Designing an antibody Fv against a phosphopantetheine-binding protein

How does an antibody grip a surface where prolines and glycines lie among charged side chains? Proline rings offer small nonpolar patches and glycine leaves backbone exposed, while charged groups need water or a polar partner. The target posing this problem is a phosphopantetheine-binding protein from a Candidatus Rokubacteria bacterium.

Target sequence: MNDVSREVYRIVGETLRVPPGELRPDLPIRAIPNAESIKMLTVILKVEKQFDVEIPDEATFGIETVGQFDELVQMLAAERAAANAR

Starting design: VH: QVQLVQSGAEVKKPGASVKVSCETSGYTFTDYDISWVRQAPGHGLEWMGWIFTENGGTNYAQKLQGRVTMTTDTSTSTAYMELRSLRSDDTAVYYCARLLDYFFPDAYWGQGTLVTVSS VL: DIQMTQSPSSVSASVGDRVTITCRASQGISDYLAWFQHKPGKAPKLLIYADGKLQSGVPSRFSGSGSGTDFTLTISSLQPEDFATYYCQQYYSLPWTFGQGTRLEIK

Folding the sequences together gives this model.
Amino acid sequence: MNDVSREVYRIVGETLRVPPGELRPDLPIRAIPNAESIKMLTVILKVEKQFDVEIPDEATFGIETVGQFDELVQMLAAERAAANAR
Amino acid sequence: QVQLVQSGAEVKKPGASVKVSCETSGYTFTDYDISWVRQAPGHGLEWMGWIFTENGGTNYAQKLQGRVTMTTDTSTSTAYMELRSLRSDDTAVYYCARLLDYFFPDAYWGQGTLVTVSS
Amino acid sequence: DIQMTQSPSSVSASVGDRVTITCRASQGISDYLAWFQHKPGKAPKLLIYADGKLQSGVPSRFSGSGSGTDFTLTISSLQPEDFATYYCQQYYSLPWTFGQGTRLEIK
Repeated sequence: MNDVSREVYRIVGETLRVPPGELRPDLPIRAIPNAESIKMLTVILKVEKQFDVEIPDEATFGIETVGQFDELVQMLAAERAAANAR
Repeated sequence: QVQLVQSGAEVKKPGASVKVSCETSGYTFTDYDISWVRQAPGHGLEWMGWIFTENGGTNYAQKLQGRVTMTTDTSTSTAYMELRSLRSDDTAVYYCARLLDYFFPDAYWGQGTLVTVSS
Repeated sequence: DIQMTQSPSSVSASVGDRVTITCRASQGISDYLAWFQHKPGKAPKLLIYADGKLQSGVPSRFSGSGSGTDFTLTISSLQPEDFATYYCQQYYSLPWTFGQGTRLEIK
């Protein structure tokens, strides 16, 4: 697990009240009792600040699991890093 | 200062139910979750479950599933734990505790409520 | 369930001694370990969380170390008020579980 993924999972677990041992990549976000709109917005804002990325609303369409969210953030963080290296 | 004040001691017969209250003050009730922990005489601490005060969601220890219900009343900043179908081995001191932060260990504890189940 | 095993079950020590208590998890729990002090008739008191972070108001003579499965609580210079039962707790996976306790007694 790379440093980006480690931080994404920490942010998700802390914000949504998911014990670290329950944070598997296949965990459905709908199965998380505390995953309401305000809490999900908080997750997104914390991730954006931590990795200096923007997560557009449409990018979250079709995200069903914690692992899929992590993959989205990894992709955006990699794109940001490539853009900054120019 | 953060305070958790629990209801008084109870004596019950096997098969009965008990409901322990935990009135909180000194912070915004819905900002922090509440857990319940018990200790039987001569035994260590046993986590029973927690309730998400913001939305009422719960996580119970599996051995207590079906016998325990945790609820809140946000208008009085009070958490409740009800244990049904009591057995003699449910005799314990029951604690409510506020988590330090979102999903961190219990930092602020109530004074404890002794529940005695005698046959 | 993740089982937490403490050792020793009890320890006798004198004021001023250095005391070490260990806690072993049955599987990896990263740094999601807390230590509690419990005196008879009182509520448990959180000492240390996240493996080594000191709770507010806890004296610096208490320290925690370890990672994964093996964890240690150390009291660097024992004081009269430190005689109590100490519990470790994992909060990595449900159900949260406590060690069986270590009773620290005056010698």

All structures and outcomes here come from computational prediction, not measurement. H: and L: mark the antibody's heavy and light chains, each numbered sequentially; unprefixed residues belong to the target. Each trial mutates the template, meaning the best design so far.

Trial 1. H:Asn55 hydrogen-bonds to Asn34, while L:Tyr92 rests against Pro20 and Gly21 and shares a backbone-to-backbone hydrogen bond with Gly21. What does H:N55S/L:Y92G do?

Result: The calculation disfavors it and finds no reliable binding pose. Both side chains shrink and may lose contact, but their effects cannot be separated.

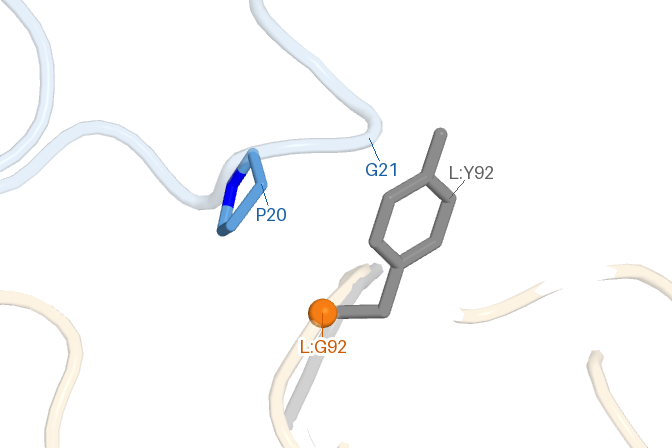
L:Y92G near Pro20 and Gly21, overlaid on the template's pose, with the old side chain gray, the new residue orange and target residues blue. The close-ups each come from a single predicted structure, whose polar contacts are dashed; the text follows the consensus of the predictions, so the two can differ.

Trial 2. L:Tyr32 and L:Tyr92 both lie against Pro20. How does L:Y32D/L:Y92D fare?

Result: It is predicted to weaken binding, and the pose is uncertain. Small carboxylates probably cover a proline poorly compared with aromatic rings.

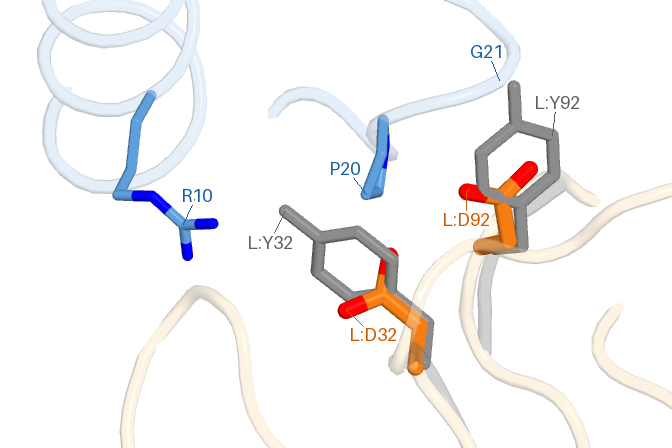
L:Y32D/L:Y92D on the template's pose, with Arg10, Pro20 and Gly21.

Trial 3. H:Tyr102, in CDR-H3, touches Gly13, Glu14 and Arg17 and hydrogen-bonds to the Glu14 backbone. What if it changes along with the tyrosine over Gly21, in H:Y102W/L:Y92R?

Result: A weaker binder is expected, with no dependable placement. Losing either tyrosine could be responsible.

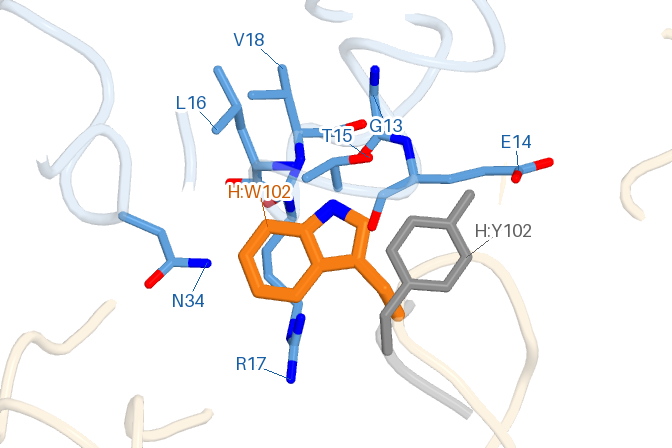
H:Y102W on the template's pose, near Gly13, Glu14 and Arg17.

Trial 4. What happens when L:Y92E alone replaces the ring over Pro20 and Gly21?

Result: This mutation is disfavored by the calculation, leaving the pose unresolved. Glutamate could still make the backbone hydrogen bond, so the likely cost is trading a flat ring for a charge.

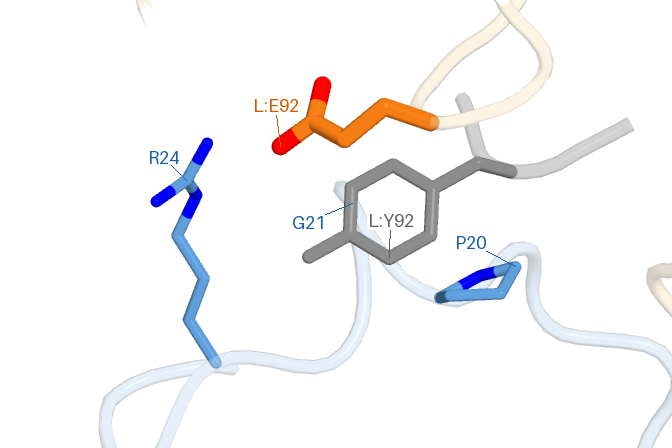
L:Y92E with Pro20, Gly21 and Arg24.

Trial 5. L:Y32W/L:Y92L swaps both tyrosines at Pro20 for other hydrophobic residues. What follows?

Result: Predicted binding weakens, and no clear pose emerges. Shape may matter here as well as hydrophobicity.

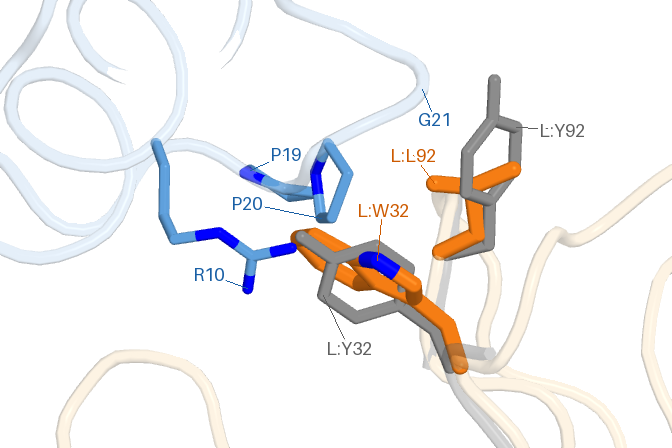
L:Y32W/L:Y92L on the template's pose, near Pro19, Pro20 and Gly21.

Trial 6. H:Phe103, in CDR-H3, lies across Val18, Pro19 and Pro20. What is the effect of H:F103W?

Result: The variant is expected to be a weaker binder and cannot be placed reliably. The larger indole may crowd this spot.

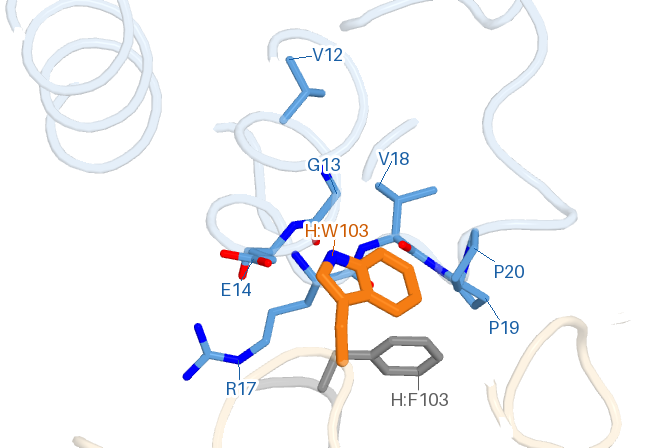
H:F103W on the template's pose, near Val18, Pro19 and Pro20.

Trial 7. H:Phe52, in CDR-H2, contacts Arg17, Pro33 and Asn34, and L:Tyr32 contacts Pro20. How does H:F52L/L:Y32K compare?

Result: The calculation disfavors the pair and gives no trustworthy pose. Two aromatic surfaces disappear, and either loss might explain it.

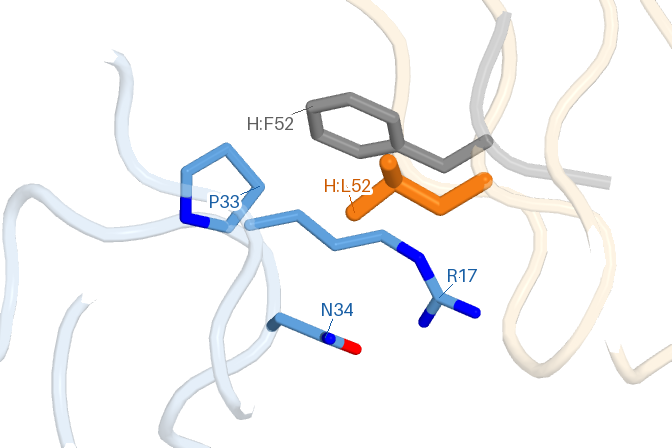
H:F52L with Arg17, Pro33 and Asn34.

Trial 8. H:Phe103 spans Val18 to Pro20, while L:Leu94 touches Pro19 and hydrogen-bonds through its backbone to Glu22. What comes of H:F103L/L:L94F?

Result: Predicted binding is about unchanged, so the starting design remains the template. H:Leu103 meets Gly13, Arg17, Val18 and Pro19, and L:Phe94 keeps its predecessor's contacts. Both mutations may be tolerated, or their effects may cancel.

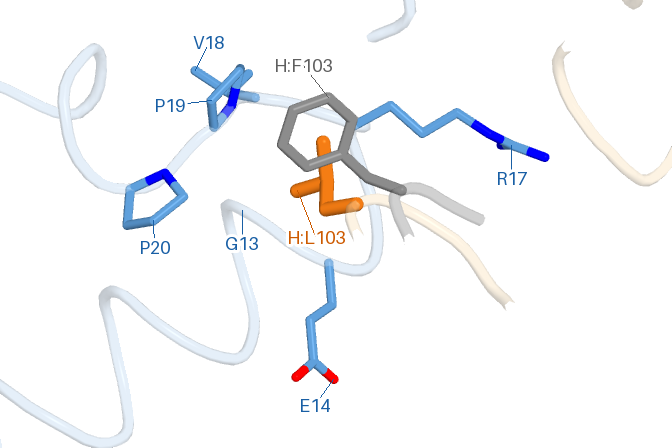
H:F103L near Gly13, Arg17, Val18 and Pro19.

Trial 9. H:Phe52 sits against Arg17, Pro33 and Asn34, and H:Asn55 hydrogen-bonds to Asn34. What does H:F52Y/H:N55V do?

Result: It is predicted to strengthen binding and becomes the template. H:Tyr52 retains the ring's contacts and adds a hydrogen bond to the Arg17 backbone, while H:Val55 only grazes Pro33 and Asn34. The new hydroxyl plausibly helps, although neither mutation is tested alone.

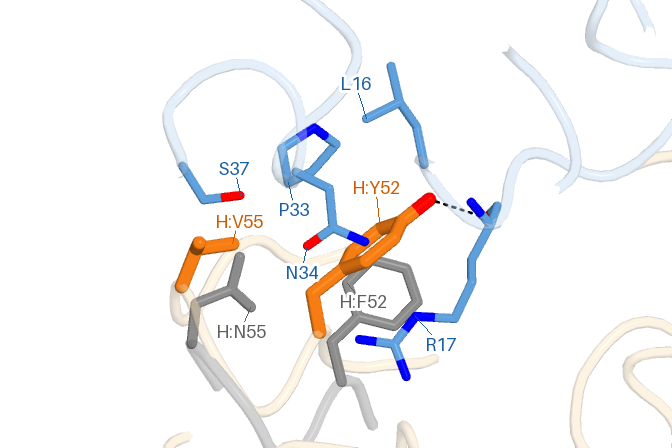
H:F52Y/H:N55V near Arg17, Pro33 and Asn34.

Trial 10. L:Tyr92 still covers Pro20 and Gly21. How does the new template respond to L:Y92G alone?

Result: A much weaker binder is expected, without a settled pose. Glycine removes the packing surface and may also loosen the backbone that pairs with Gly21.

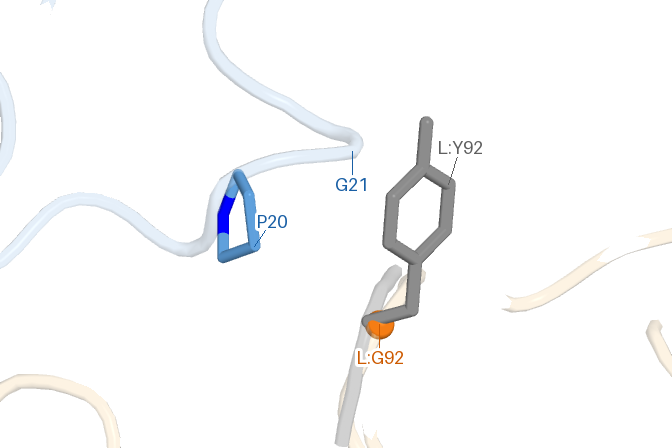
L:Y92G on the template's pose, with Pro20 and Gly21.

Trial 11. In this template H:Phe103 has no consistent target contact, while L:Leu94 touches Pro19 and Glu22. What about H:F103D/L:L94W?

Result: The calculation favors it, and both mutations carry forward. L:Trp94 keeps those contacts and the backbone hydrogen bond to Glu22; H:Asp103 finds no lasting partner. Elsewhere, L:Ser93 trades a hydrogen bond to Glu22 for contact with Gly21, and H:Trp50 leaves Pro19. The broader ring of L:Trp94 may cover Pro19 better, but the gain belongs to the pair.

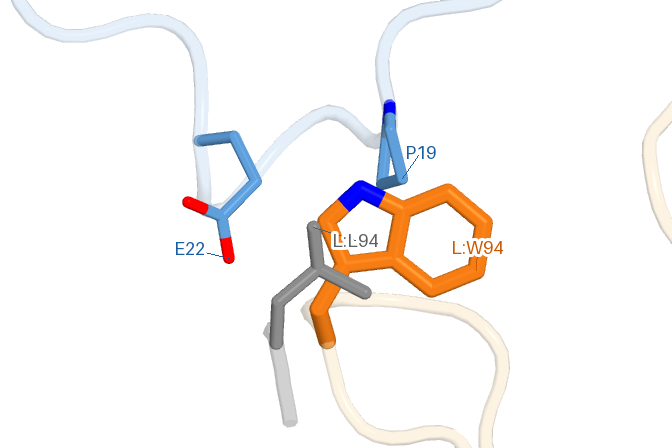
L:L94W with Pro19 and Glu22.

Trial 12. H:Thr30, in CDR-H1, just brushes Lys39. What is the effect of H:T30I?

Result: The calculation is essentially indifferent, and the template stays. H:Ile30 only skims Arg17, suggesting that neither side chain contributes much.

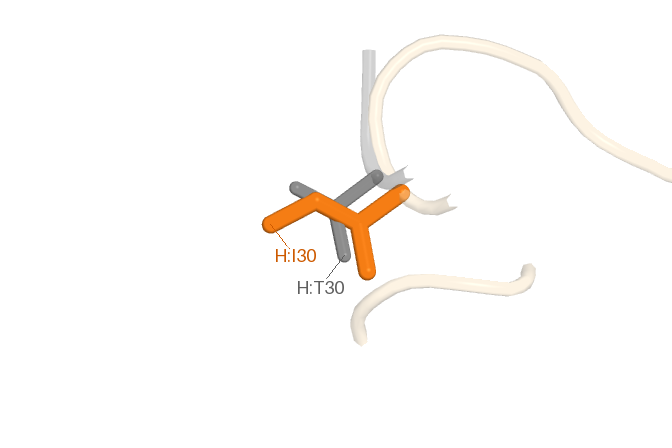
H:T30I, with no target residue near enough to draw.

Trial 13. H:Tyr52 hydrogen-bonds to the Arg17 backbone and contacts Arg17, Pro33 and Asn34, while L:Tyr91 lightly touches Pro19 and Pro20. How does H:Y52R/L:Y91F fare?

Result: It is predicted to weaken binding greatly, and no reliable pose remains. Replacing a ring with a positive charge beside Arg17 seems the likelier cause, though L:Y91F may contribute.

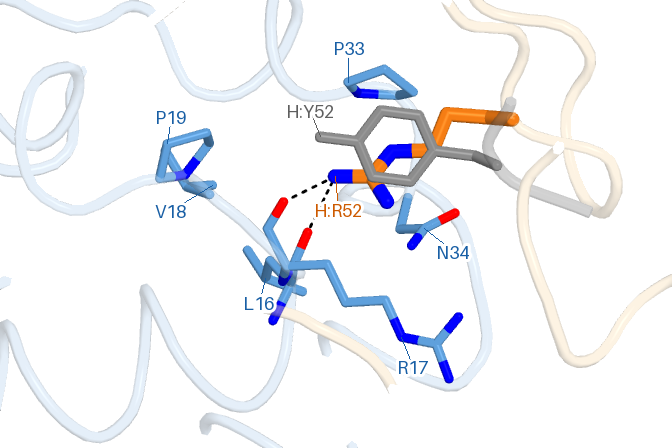
H:Y52R near Arg17, Pro33 and Asn34.

Trial 14. H:Phe104, in CDR-H3, lies against Arg17, Val18 and Pro19 in the template. What follows from H:F104S?

Result: The variant is expected to be a weaker binder. H:Ser104 holds no consistent contact. H:Tyr102 gains contact with Gly13 and Glu14, and the H:Thr30 backbone hydrogen-bonds to Arg17, but these apparently do not repay the lost ring.

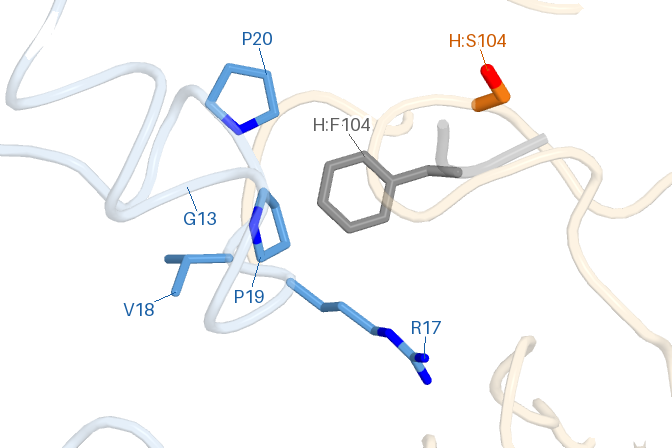
H:F104S near Arg17, Val18 and Pro19.

Trial 15. H:Tyr52 hydrogen-bonds to the Arg17 backbone, and H:Glu54 forms a salt bridge with Lys39. What does H:Y52F/H:E54G do?

Result: It is strongly disfavored by the calculation. H:Phe52 preserves the packing but not the hydrogen bond, and H:Gly54 loses hold of the target. At least one of these polar links probably matters a great deal, though glycine could also loosen the loop.

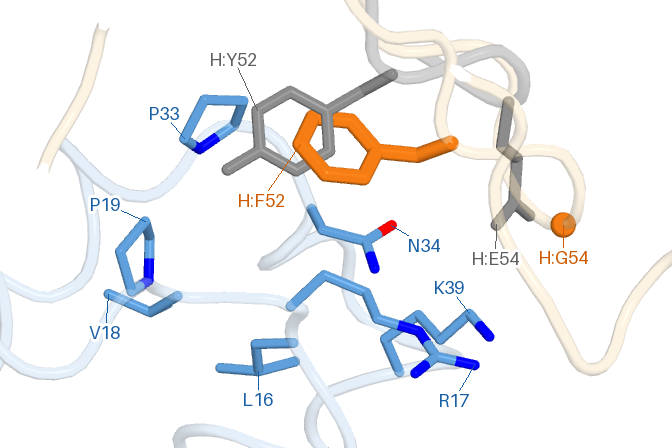
H:Y52F/H:E54G near Arg17, Pro33, Asn34 and Lys39.

Trial 16. L:Trp96, in CDR-L3, makes glancing contact with Pro19. How does L:W96F compare?

Result: A stronger binder is expected, and it becomes the template. L:Phe96 now rests against Pro19, perhaps because the smaller ring can settle where the indole fits awkwardly.

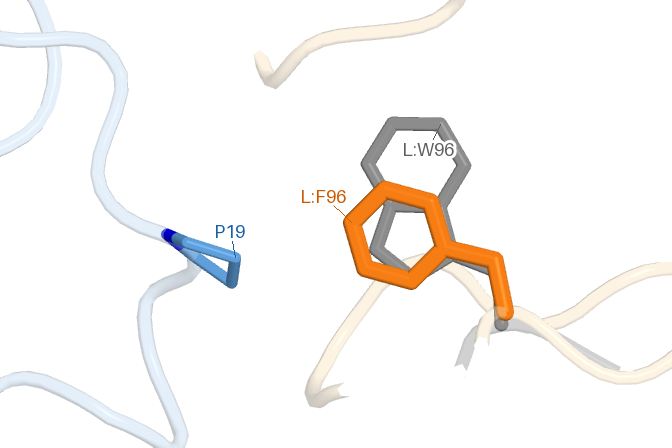
L:W96F with Pro19.

Trial 17. L:Tyr32 touches Pro20, and L:Tyr92 covers Pro20 and Gly21. What happens with L:Y32R/L:Y92D?

Result: Predicted binding weakens sharply. L:Arg32 still reaches Pro20, and the H:Thr30 backbone gains a hydrogen bond to Arg17, but L:Asp92 keeps only its backbone bond to Gly21. That bond seems insufficient without the ring, although L:Y32R may share the cost.

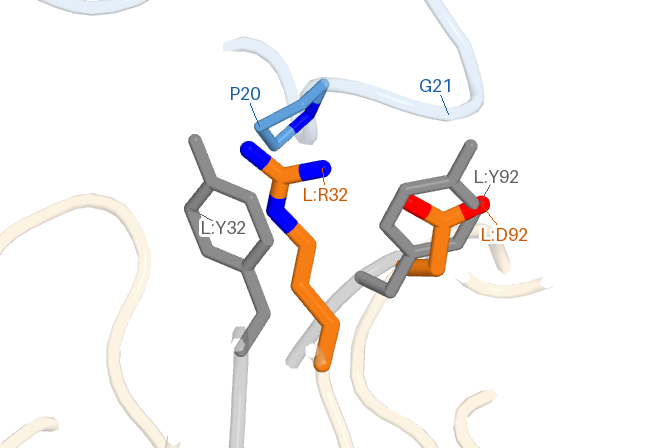
L:Y32R/L:Y92D with Pro20 and Gly21.

The best design overall is the template from trial 16, carrying H:F52Y/H:N55V/H:F103D/L:L94W/L:W96F. It is predicted to bind far more strongly than the starting design, and its interface is modelled with confidence.

Final design: VH: QVQLVQSGAEVKKPGASVKVSCETSGYTFTDYDISWVRQAPGHGLEWMGWIYTEVGGTNYAQKLQGRVTMTTDTSTSTAYMELRSLRSDDTAVYYCARLLDYDFPDAYWGQGTLVTVSS VL: DIQMTQSPSSVSASVGDRVTITCRASQGISDYLAWFQHKPGKAPKLLIYADGKLQSGVPSRFSGSGSGTDFTLTISSLQPEDFATYYCQQYYSWPFTFGQGTRLEIK

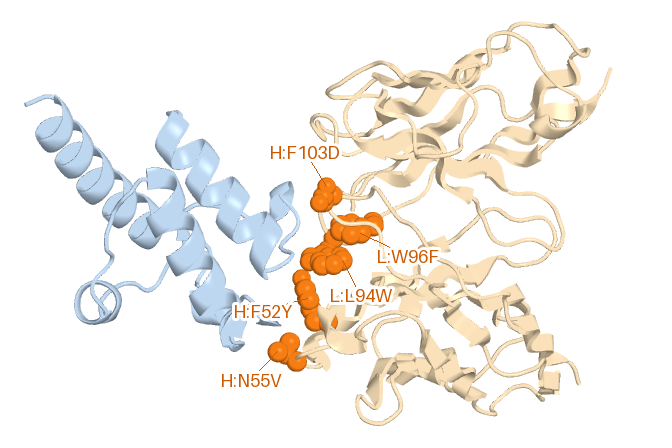
The final complex, with the target pale blue, the binder pale orange and side chains that differ from the start as orange spheres.

What does this target want from a binder? Around Pro19 to Glu22, the predictions favor aromatic rings of suitable size: L:Tyr32 and L:Tyr92 on Pro20, and L:Trp94 and L:Phe96 on Pro19, with CDR-L3 backbone hydrogen bonds to Gly21 and Glu22. Single mutations support L:Tyr92 and L:Phe96 most directly. They also support keeping H:Phe104, although it is not among the final model's main contacts.

Around Arg17, the predictions favor packing combined with polar partners. H:Tyr52 supplies a ring and a hydrogen bond, H:Asp33 a salt bridge, and H:Asp31 a backbone hydrogen bond. Nearby, H:Glu54 pairs with Lys39, H:Val55 meets Pro33, and H:Tyr102 lies against Glu14.

The calculations argue against glycine or a charge in place of L:Tyr92, against serine in place of H:Phe104 and, in the starting design, against enlarging H:Phe103. Paired mutations also warn against arginine in place of H:Tyr52 and against stripping the polar groups from H:Tyr52 and H:Glu54. Bulk alone is a poor guide: beside the same proline, the favored design gains one tryptophan and gives up another.